Student: The target is ZapC, a cell division protein from Idiomarina loihiensis. Its sequence is: MESESHWLWLFNTESGKLSVKLSDTDVFDTPYKPSQLVNIHFNEQMMDIEDATTFQIVSETLEAYPADKMPCAPQNAALNATAWCRFGRPQMPQSWHFQKSDISEWPLERRLCELNSGFDQGLFLILDTDDEFATCLLLSEGMQLSAIKSLRQYHVIKVTLNRLLPATVDLALSAQSNWGQQLA

The starting binder is an antibody Fv: VH: QVQLVQSGAEVKKPGASVKLSCKASGYTFTEYYINWVRQAPGKGLEWIARIYPGSGSTYYNEKFKGRATLTADKSTSTAYMQLSSLRSEDTAVYFCARDTPAYWLKGYFDYWGQGTTVTVSS VL: DIVMTQSPSSLSASVGDRVTITCKASQGISSYVAWYQQKPGKAPKALIYAASYLQSGVPDRFTGSGSGTDFTLTISSLQPEDFADYFCQQHNSYPLTFGGGTKVEIK

In silico complex, binder last:
């Protein structure tokens, strides 16, 4: 999918909606509220090369997985990931929602992870790390975090690296390593 | 204009240590990774380690872990690499290189220092 | 560690020739390949990132392609200033690793 050269960020100050104009007739709405966003003082703004690169890389990463193993359309996840990378407000860590793992280091090549709240286990895209924390975007449709709190699809949470679990979909592909690595 | 200016050539004996510097200008030093890469005479490139000056977080190639130490001084916008227990095979040109801040492009070096030659001989 | 196998190790070509350099990764690395140019006595210069994106200021005669394990750098019309060593580098996983290099000599 060719994306970036004609795509525009839209921000409607009355509705508080951040969107991507894909064509004259096609607008993709992000689920983020203004309180979750920064740098939204515009009506219309061109996507830059960094935005387009983020979209392409995330799309390609997710498209390498069988469609029946992914809980989301790769393009929708990529659009929301690009939006969050550009406009998302820095998150405070919320690691206490999640059980600790055995992981002391996280491999650079692992772009997907899972988190386990004890109530649910969700699939996430890792948007960023600073070697202590990971900023993770939920790919699963939703995830219960506690008796009274849930995380909605495409919403973002920040955790220490010792909460990250290997994604089940990556473990399955690793078992078929030669064939799985040639799917790109 | 982004620049990475490295310290001058060093001649060392086996067993000694060397500390190389890389002074950054033209961008916000704390927002980009600094990587160290070496090139032995007539050889290819070998990644040593990287540091994020904003947090001081480091990551080392296992080959150099225990011998290489990366630090950064935010006040002078200068990254440092110390390499200890030098051997003749450590003779190389040592480069610092800037890593882009975008997560998806980590490990890609958009700007390089001019290199520092380290010669280890008895 | 991901081994990057680059070929050829050297080649000779004339001004105006199309030159192709290949790089093969020992395992899938998606599109996380960079290409660098290095002239004698100089630091490497970035050409391409993420397999196919051209670094700012690099002439459009340089193109990159590939995904998975097989990657290609193409110079569509070789110029005298393109005499150099060329290196691929994977930026998919640590440790970051480079191909062995290709020396391009202009006749």
């Amino acid at each position: 999918m060719e994306s970036e050269s004609h795509w525009l960020w839209l921000f409607n100050t009355e509705s508080g909606k951040l969107s991507v104009k894909l064509s004259d007739t096609d607008v993709f709405d992000t689920p983020y509220k203004p309180s979750q966003l920064v740098n939204i003082h515009f009506n219309e703004q061109m996507m830059d090369i960094e935005d387009a690169t983020t979209f392409q890389i995330v799309s390609e990463t997710l498209e390498a997985y069988p469609a029946d193993k992914m809980p989301c359309a790769p393009q929708n996840a990529a659009l929301n990931a690009t939006a969050w990378c550009r406009f998302g407000r820095p998150q405070m860590p919320q690691s206490w929602h999640f059980q600790k793992s055995d992981i002391s280091e996280w491999p650079l090549e692992r772009r997907l992870c899972e988190l386990n709240s004890g109530f649910d286990q969700g699939l996430f895209l890792i948007l960023d790390t600073d070697d202590e924390f990971a900023t993770c975007l939920l790919l699963s449709e939703g995830m219960q975090l506690s008796a009274i709190k849930s995380l909605r699809q495409y919403h973002v949470i920040k955790v220490t690296l010792n909460r990250l679990l290997p994604a089940t979909v990556d473990l399955a592909l690793s078992a078929q390593s030669n064939w799985g690595q040639q799917l790109a | 204009q982004v620049q990475l200016v490295q310290s001058g050539a060093e001649v060392k004996k086996p067993g000694a240590s060397v500390k190389l510097s890389c002074k950054a200008s033209g961008y916000t030093f704390t927002e980009y990774y600094i990587n160290w890469v070496r090139q032995a005479p007539g050889k290819g490139l070998e990644w040593i380690a990287r540091i994020y000056p904003g947090s001081g977080s480091t990551y080392y190639n296992e080959k150099f872990k225990g011998r290489a130490t990366l630090t950064a001084d935010k006040s002078t916008s200068t990254a440092y690499m110390q390499l200890s227990s030098l051997r003749s095979e450590d003779t190389a040109v040592y480069f610092c290189a800037r890593d882009t801040p975008a997560y998806w492009l980590k490990g890609y070096f958009d700007y390089w220092g001019q290199g520092t030659t380290v010669t280890v001989s008895s | 560690d991901i081994v990057m196998t680059q070929s050829p190790s050297s080649l000779s070509a004339s001004v105006g020739d199309r030159v192709t350099i290949t790089c093969k990764a020992s395992q899938g690395i998606s599109s996380y390949v960079a290409w660098y140019q290095q002239k004698p006595g100089k630091a490497p210069k970035a050409l391409i990132y993420a397999a196919s994106y051209l670094q700012s200021g690099v002439p459009d005669r340089f193109t990159g392609s590939g995904s998975g394990t097989d990657f290609t750098l193409t110079i569509s019309s070789l110029q005298p200033e393109d005499f150099a060593d060329y290196f691929c580098q994977q930026h998919n996983s640590y440790p970051l690793t480079f191909g062995g290099g290709t020396k391009v000599e202009i006749k």

Where does it sit?

Tutor: Against a helix, a strand and nearby loops. All structures and binding effects here are model predictions, so experiments might show something different. H: and L: mark the heavy and light chains, and target residues have no prefix. Numbering is sequential along each chain. Each candidate is built on, and compared with, the template, the best design so far.

Student: Would the candidate with H:L105F, L:A50S and L:Y53T outcompete the starting design?

Tutor: No, it is predicted to lose badly. In the template, H:L105 grazes T53 and I57, L:A50 rests on I57, and L:Y53 on Q56. The candidate has no reliably modelled position on the target, so contacts cannot tell us which replacement is responsible.

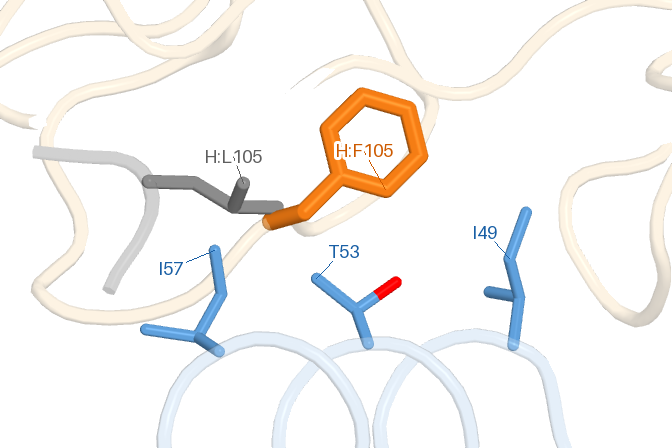
H:L105F is shown with the old side chain gray, the new one orange, and target residues I49, T53 and I57 blue. Here and below, any dashes link polar atoms that lie close in one sampled model; the text counts only contacts that most of the models share.

Student: Do H:G107D, L:A50S and L:Y53T make a weaker binder?

Tutor: No, predicted binding is about unchanged. H:D107 brushes L108, L:S50 only grazes the helix, and L:T53 trades Q56 for packing against I49 and a hydrogen bond to T53. The binder shifts, losing bonds to D131 and the T129 backbone, which may cancel any gain. The template stays.

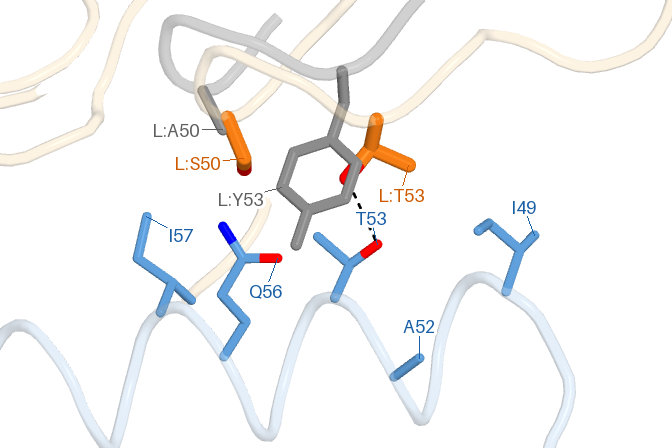
L:Y53T and L:A50S are shown with target residues I49, T53, Q56 and I57.

Student: Is binding worse or better with H:K106Y, L:A50S and L:Y53T?

Tutor: Far worse in the prediction, with no dependable placement. H:K106, in CDR-H3, forms a salt bridge with D128 and hydrogen bonds to T129, and tyrosine lacks its charge. Since the light-chain pair is tolerated alongside H:G107D, suspicion falls on the new aromatic rings, here and at H:105.

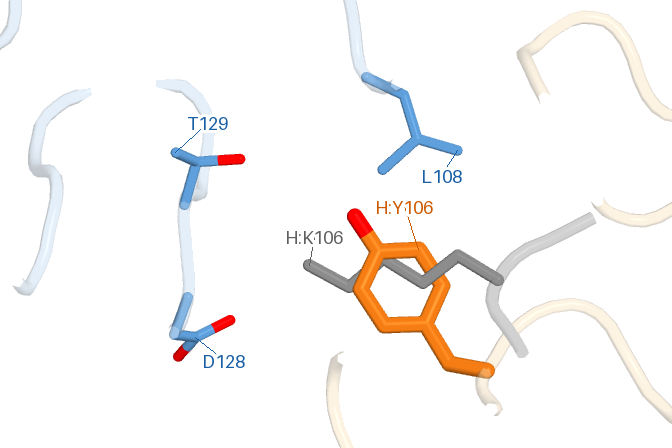
H:K106Y is shown with target residues L108, D128 and T129.

Student: Would H:Y52N with H:S55R outcompete the template?

Tutor: Yes, by a wide predicted margin, and this becomes the template. Neither old CDR-H2 residue holds a steady contact. Now H:N52 hydrogen-bonds to D131 and the D130 backbone, while H:R55 forms salt bridges with D130 and E132. Hydrogen-bond donors and positive charge plausibly suit this acidic loop, though neither replacement can take the credit alone.

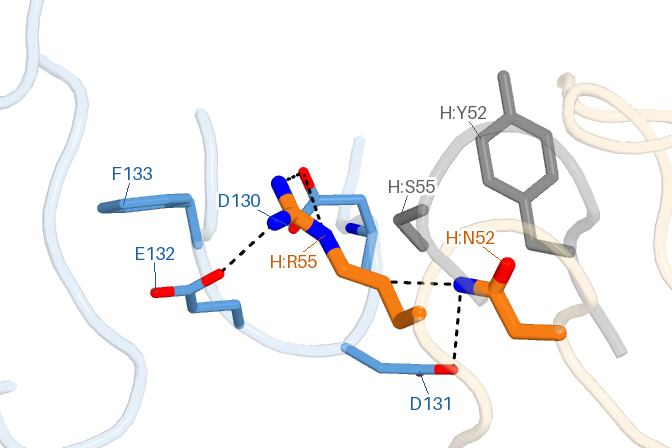
H:S55R and H:Y52N are shown with target residues D130, D131, E132 and F133.

Student: Do H:S57Y and L:K24Q weaken binding?

Tutor: No, computed binding is much the same, and neither is kept. H:Y57 lies against D131 and E132 but gives up serine's hydrogen bond to D131, perhaps an even trade. L:24 has no lasting contact either way.

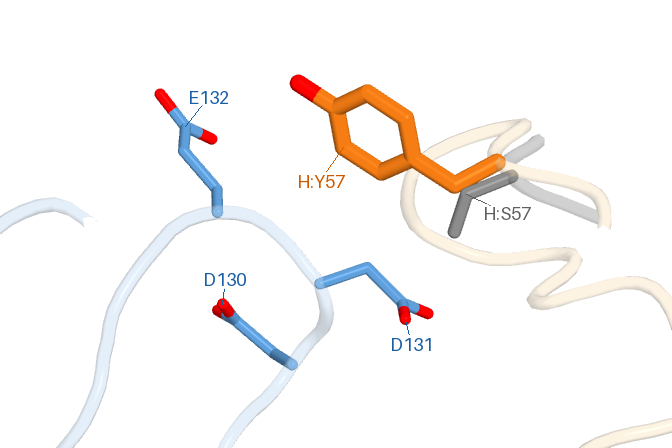
H:S57Y is shown with target residues D130, D131 and E132.

Student: Is binding worse or better with L:N92T?

Tutor: Neither, as modelled, so L:N92 stays. In CDR-L3, threonine loses the side-chain hydrogen bond to R111, keeps the backbone one, and adds contacts with E109 and the terminal A184. Extra contacts need not mean a gain.

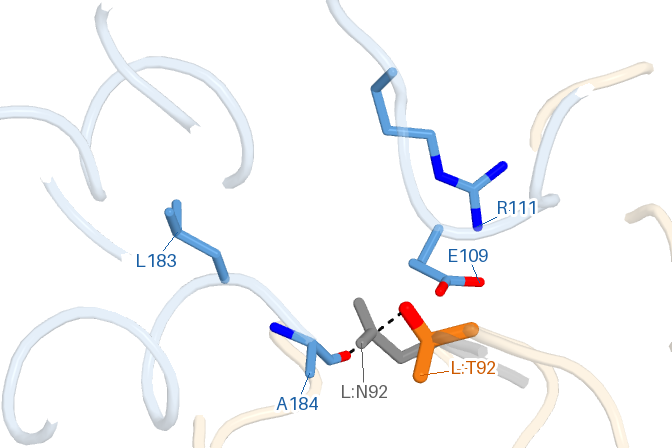
L:N92T is shown with target residues E109, R111, L183 and A184.

Student: Would H:A102S with L:A50S outcompete the template?

Tutor: No, it is expected to lose. H:102 makes no steady contact before or after, while L:S50 only skims I57, where alanine sits snugly. H:Y103 and H:L105 also lose some packing. Looser contact may be the cause, but the two replacements cannot be separated.

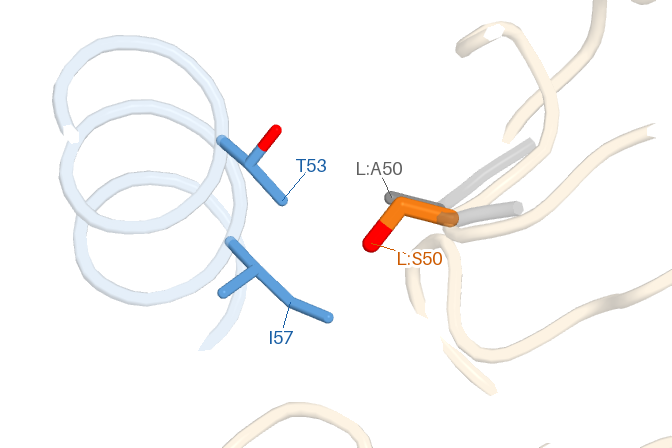
L:A50S is shown with target residues T53 and I57.

Student: Do H:A102R and H:K106R make a weaker binder?

Tutor: No, a stronger one by prediction, and both enter the template. Unlike alanine, H:R102 reaches the target, touching E50 and C85, pairing with D51 and hydrogen-bonding to T54. H:K106 holds only the T129 backbone in the outgoing template; arginine keeps that bond and regains the D128 salt bridge and L108 packing. Both put positive charge beside a carboxylate, so either could contribute.

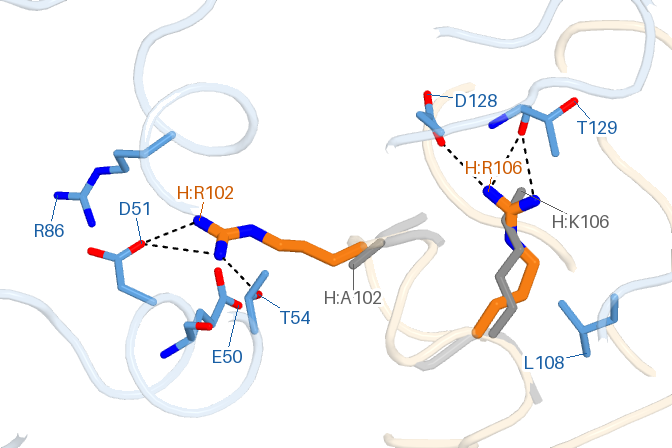
H:A102R and H:K106R are shown with target residues E50, D51, T54, L108, D128 and T129.

Student: Is binding worse or better with L:S52H?

Tutor: Neither, the predictions suggest, so it is dropped. Histidine hydrogen-bonds to Q56, which serine hardly reaches, but H:R102 loses its bonds to D51 and T54, possibly offsetting that.

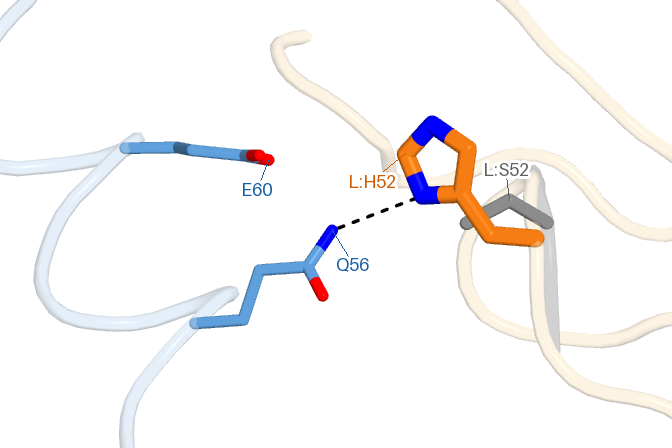
L:S52H is shown with target residues Q56 and E60.

Student: Would the L:G28D candidate outcompete the template?

Tutor: Plausibly not; they look evenly matched in the model, and glycine stays. Neither residue at this CDR-L1 position engages the target steadily, which probably explains it.

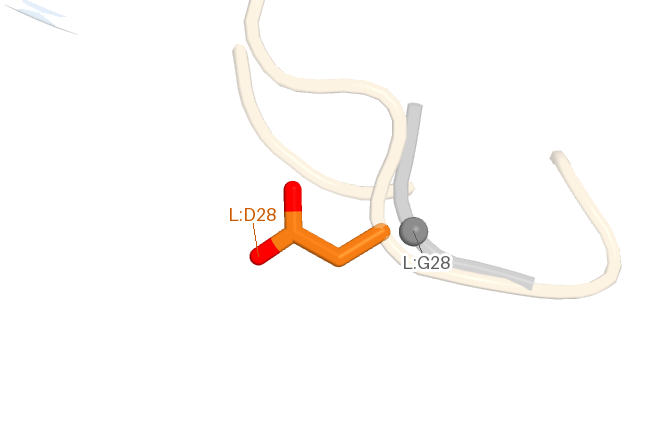
L:G28D is shown with no target residue close enough to draw.

Student: Do H:N52Q and L:A50S weaken binding?

Tutor: No, predicted binding holds about level, and the template stands. The longer glutamine loses asparagine's hydrogen bond to the D130 backbone, while L:50 grazes T53 and I57 either way. That bond may be dispensable, or new contacts between H:Y103 and L108 may compensate.

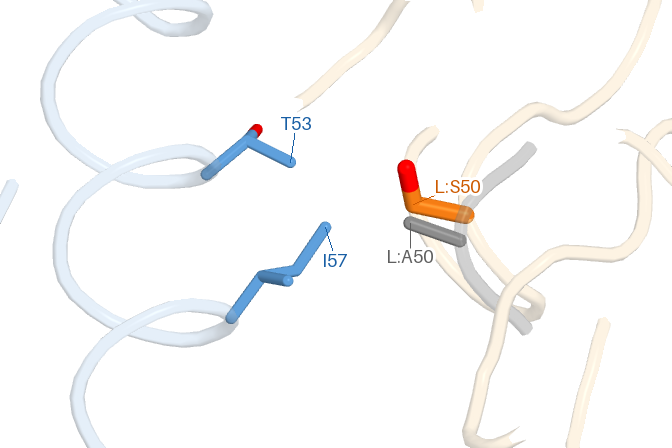
L:A50S is shown with target residues T53 and I57.

Student: Is binding worse or better with L:L96Y?

Tutor: Neither, as computed, so leucine remains. The larger tyrosine settles against L108, which leucine only brushes, but H:R106 loses its own packing there. One contact seems to substitute for another.

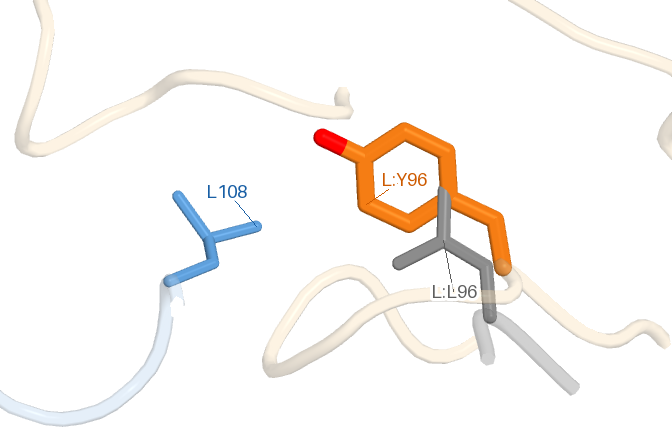
L:L96Y is shown with target residue L108.

Student: Would H:R102K with L:Y53T outcompete the template?

Tutor: Yes, it is predicted to, and it becomes the template. H:K102 forms a salt bridge with E50, giving up arginine's links to D51, T54 and C85. L:T53 keeps tyrosine's contact with I49 but hydrogen-bonds to T53 instead of Q56. Smaller side chains may fit this end of the helix better, though their separate effects are unknown.

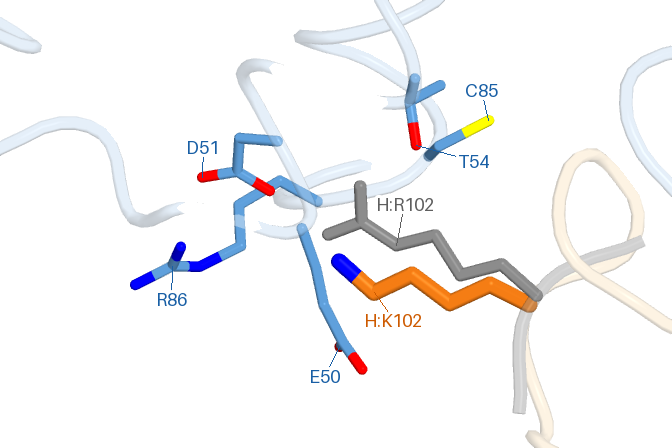
H:R102K is shown with target residues E50, D51, T54 and C85.

Student: Does L:T53D make a weaker binder?

Tutor: Yes, weaker in the prediction, so threonine stays. Aspartate keeps the hydrogen bond to the target's T53 but loses the packing against I49, and H:W104 loses contacts with I126 and L127. A carboxylate probably suits nonpolar I49 less well than threonine's methyl group does.

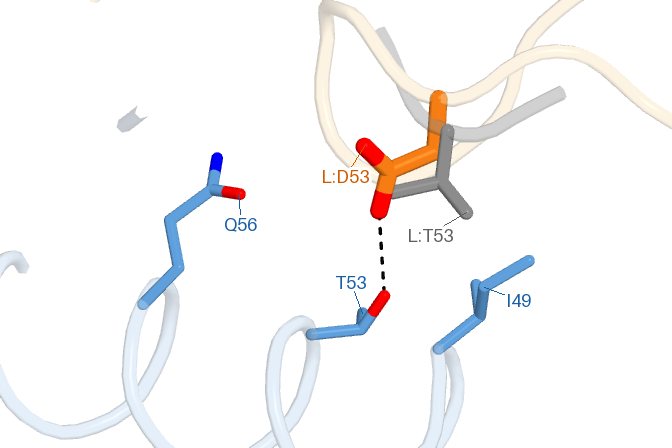
L:T53D is shown with target residues I49, T53 and Q56.

Student: Which design comes out best overall?

Tutor: The one carrying H:Y52N, H:S55R, H:A102K, H:K106R and L:Y53T. It is predicted to bind far better than the start, with a confidently modelled interface. Its sequence is: VH: QVQLVQSGAEVKKPGASVKLSCKASGYTFTEYYINWVRQAPGKGLEWIARINPGRGSTYYNEKFKGRATLTADKSTSTAYMQLSSLRSEDTAVYFCARDTPKYWLRGYFDYWGQGTTVTVSS VL: DIVMTQSPSSLSASVGDRVTITCKASQGISSYVAWYQQKPGKAPKALIYAASTLQSGVPDRFTGSGSGTDFTLTISSLQPEDFADYFCQQHNSYPLTFGGGTKVEIK

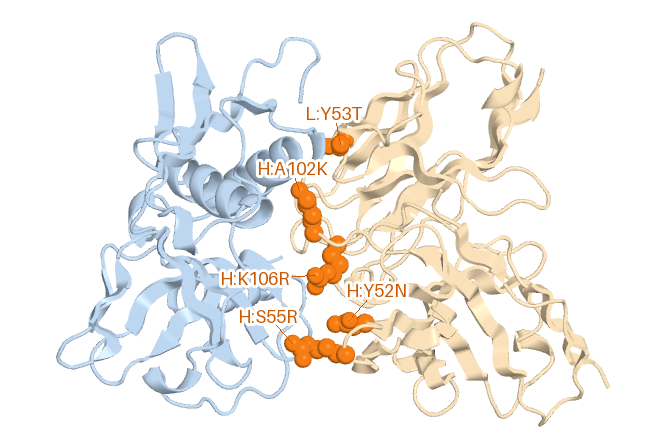
The final complex is shown with the target pale blue, the binder pale orange, and side chains that differ from the start as orange spheres.

Student: So what does this target want from a binder?

Tutor: The predictions favor positive charges around an aromatic core. H:Y103 and H:W104 cover R111 and the strand from L125 to D128, while H:W104 and L:Y32 meet the helix at I57. No candidate varies these, so their importance is inferred from contacts alone.

Around them, the acidic residues get basic partners: H:R50 for D131, H:R55 for D130 and E132, H:R106 for D128, and H:K102 for E50. The largest predicted gain comes with H:R55 and H:N52 together, although glutamine is tolerated at H:52. At L:53, the favored side chain is an uncharged one that can both pack and hydrogen-bond, as threonine does.

The predictions argue against aspartate at L:53 and against combining serines at H:102 and L:50. With less certainty, since other replacements accompany them, they also warn against phenylalanine at H:105 and tyrosine at H:106.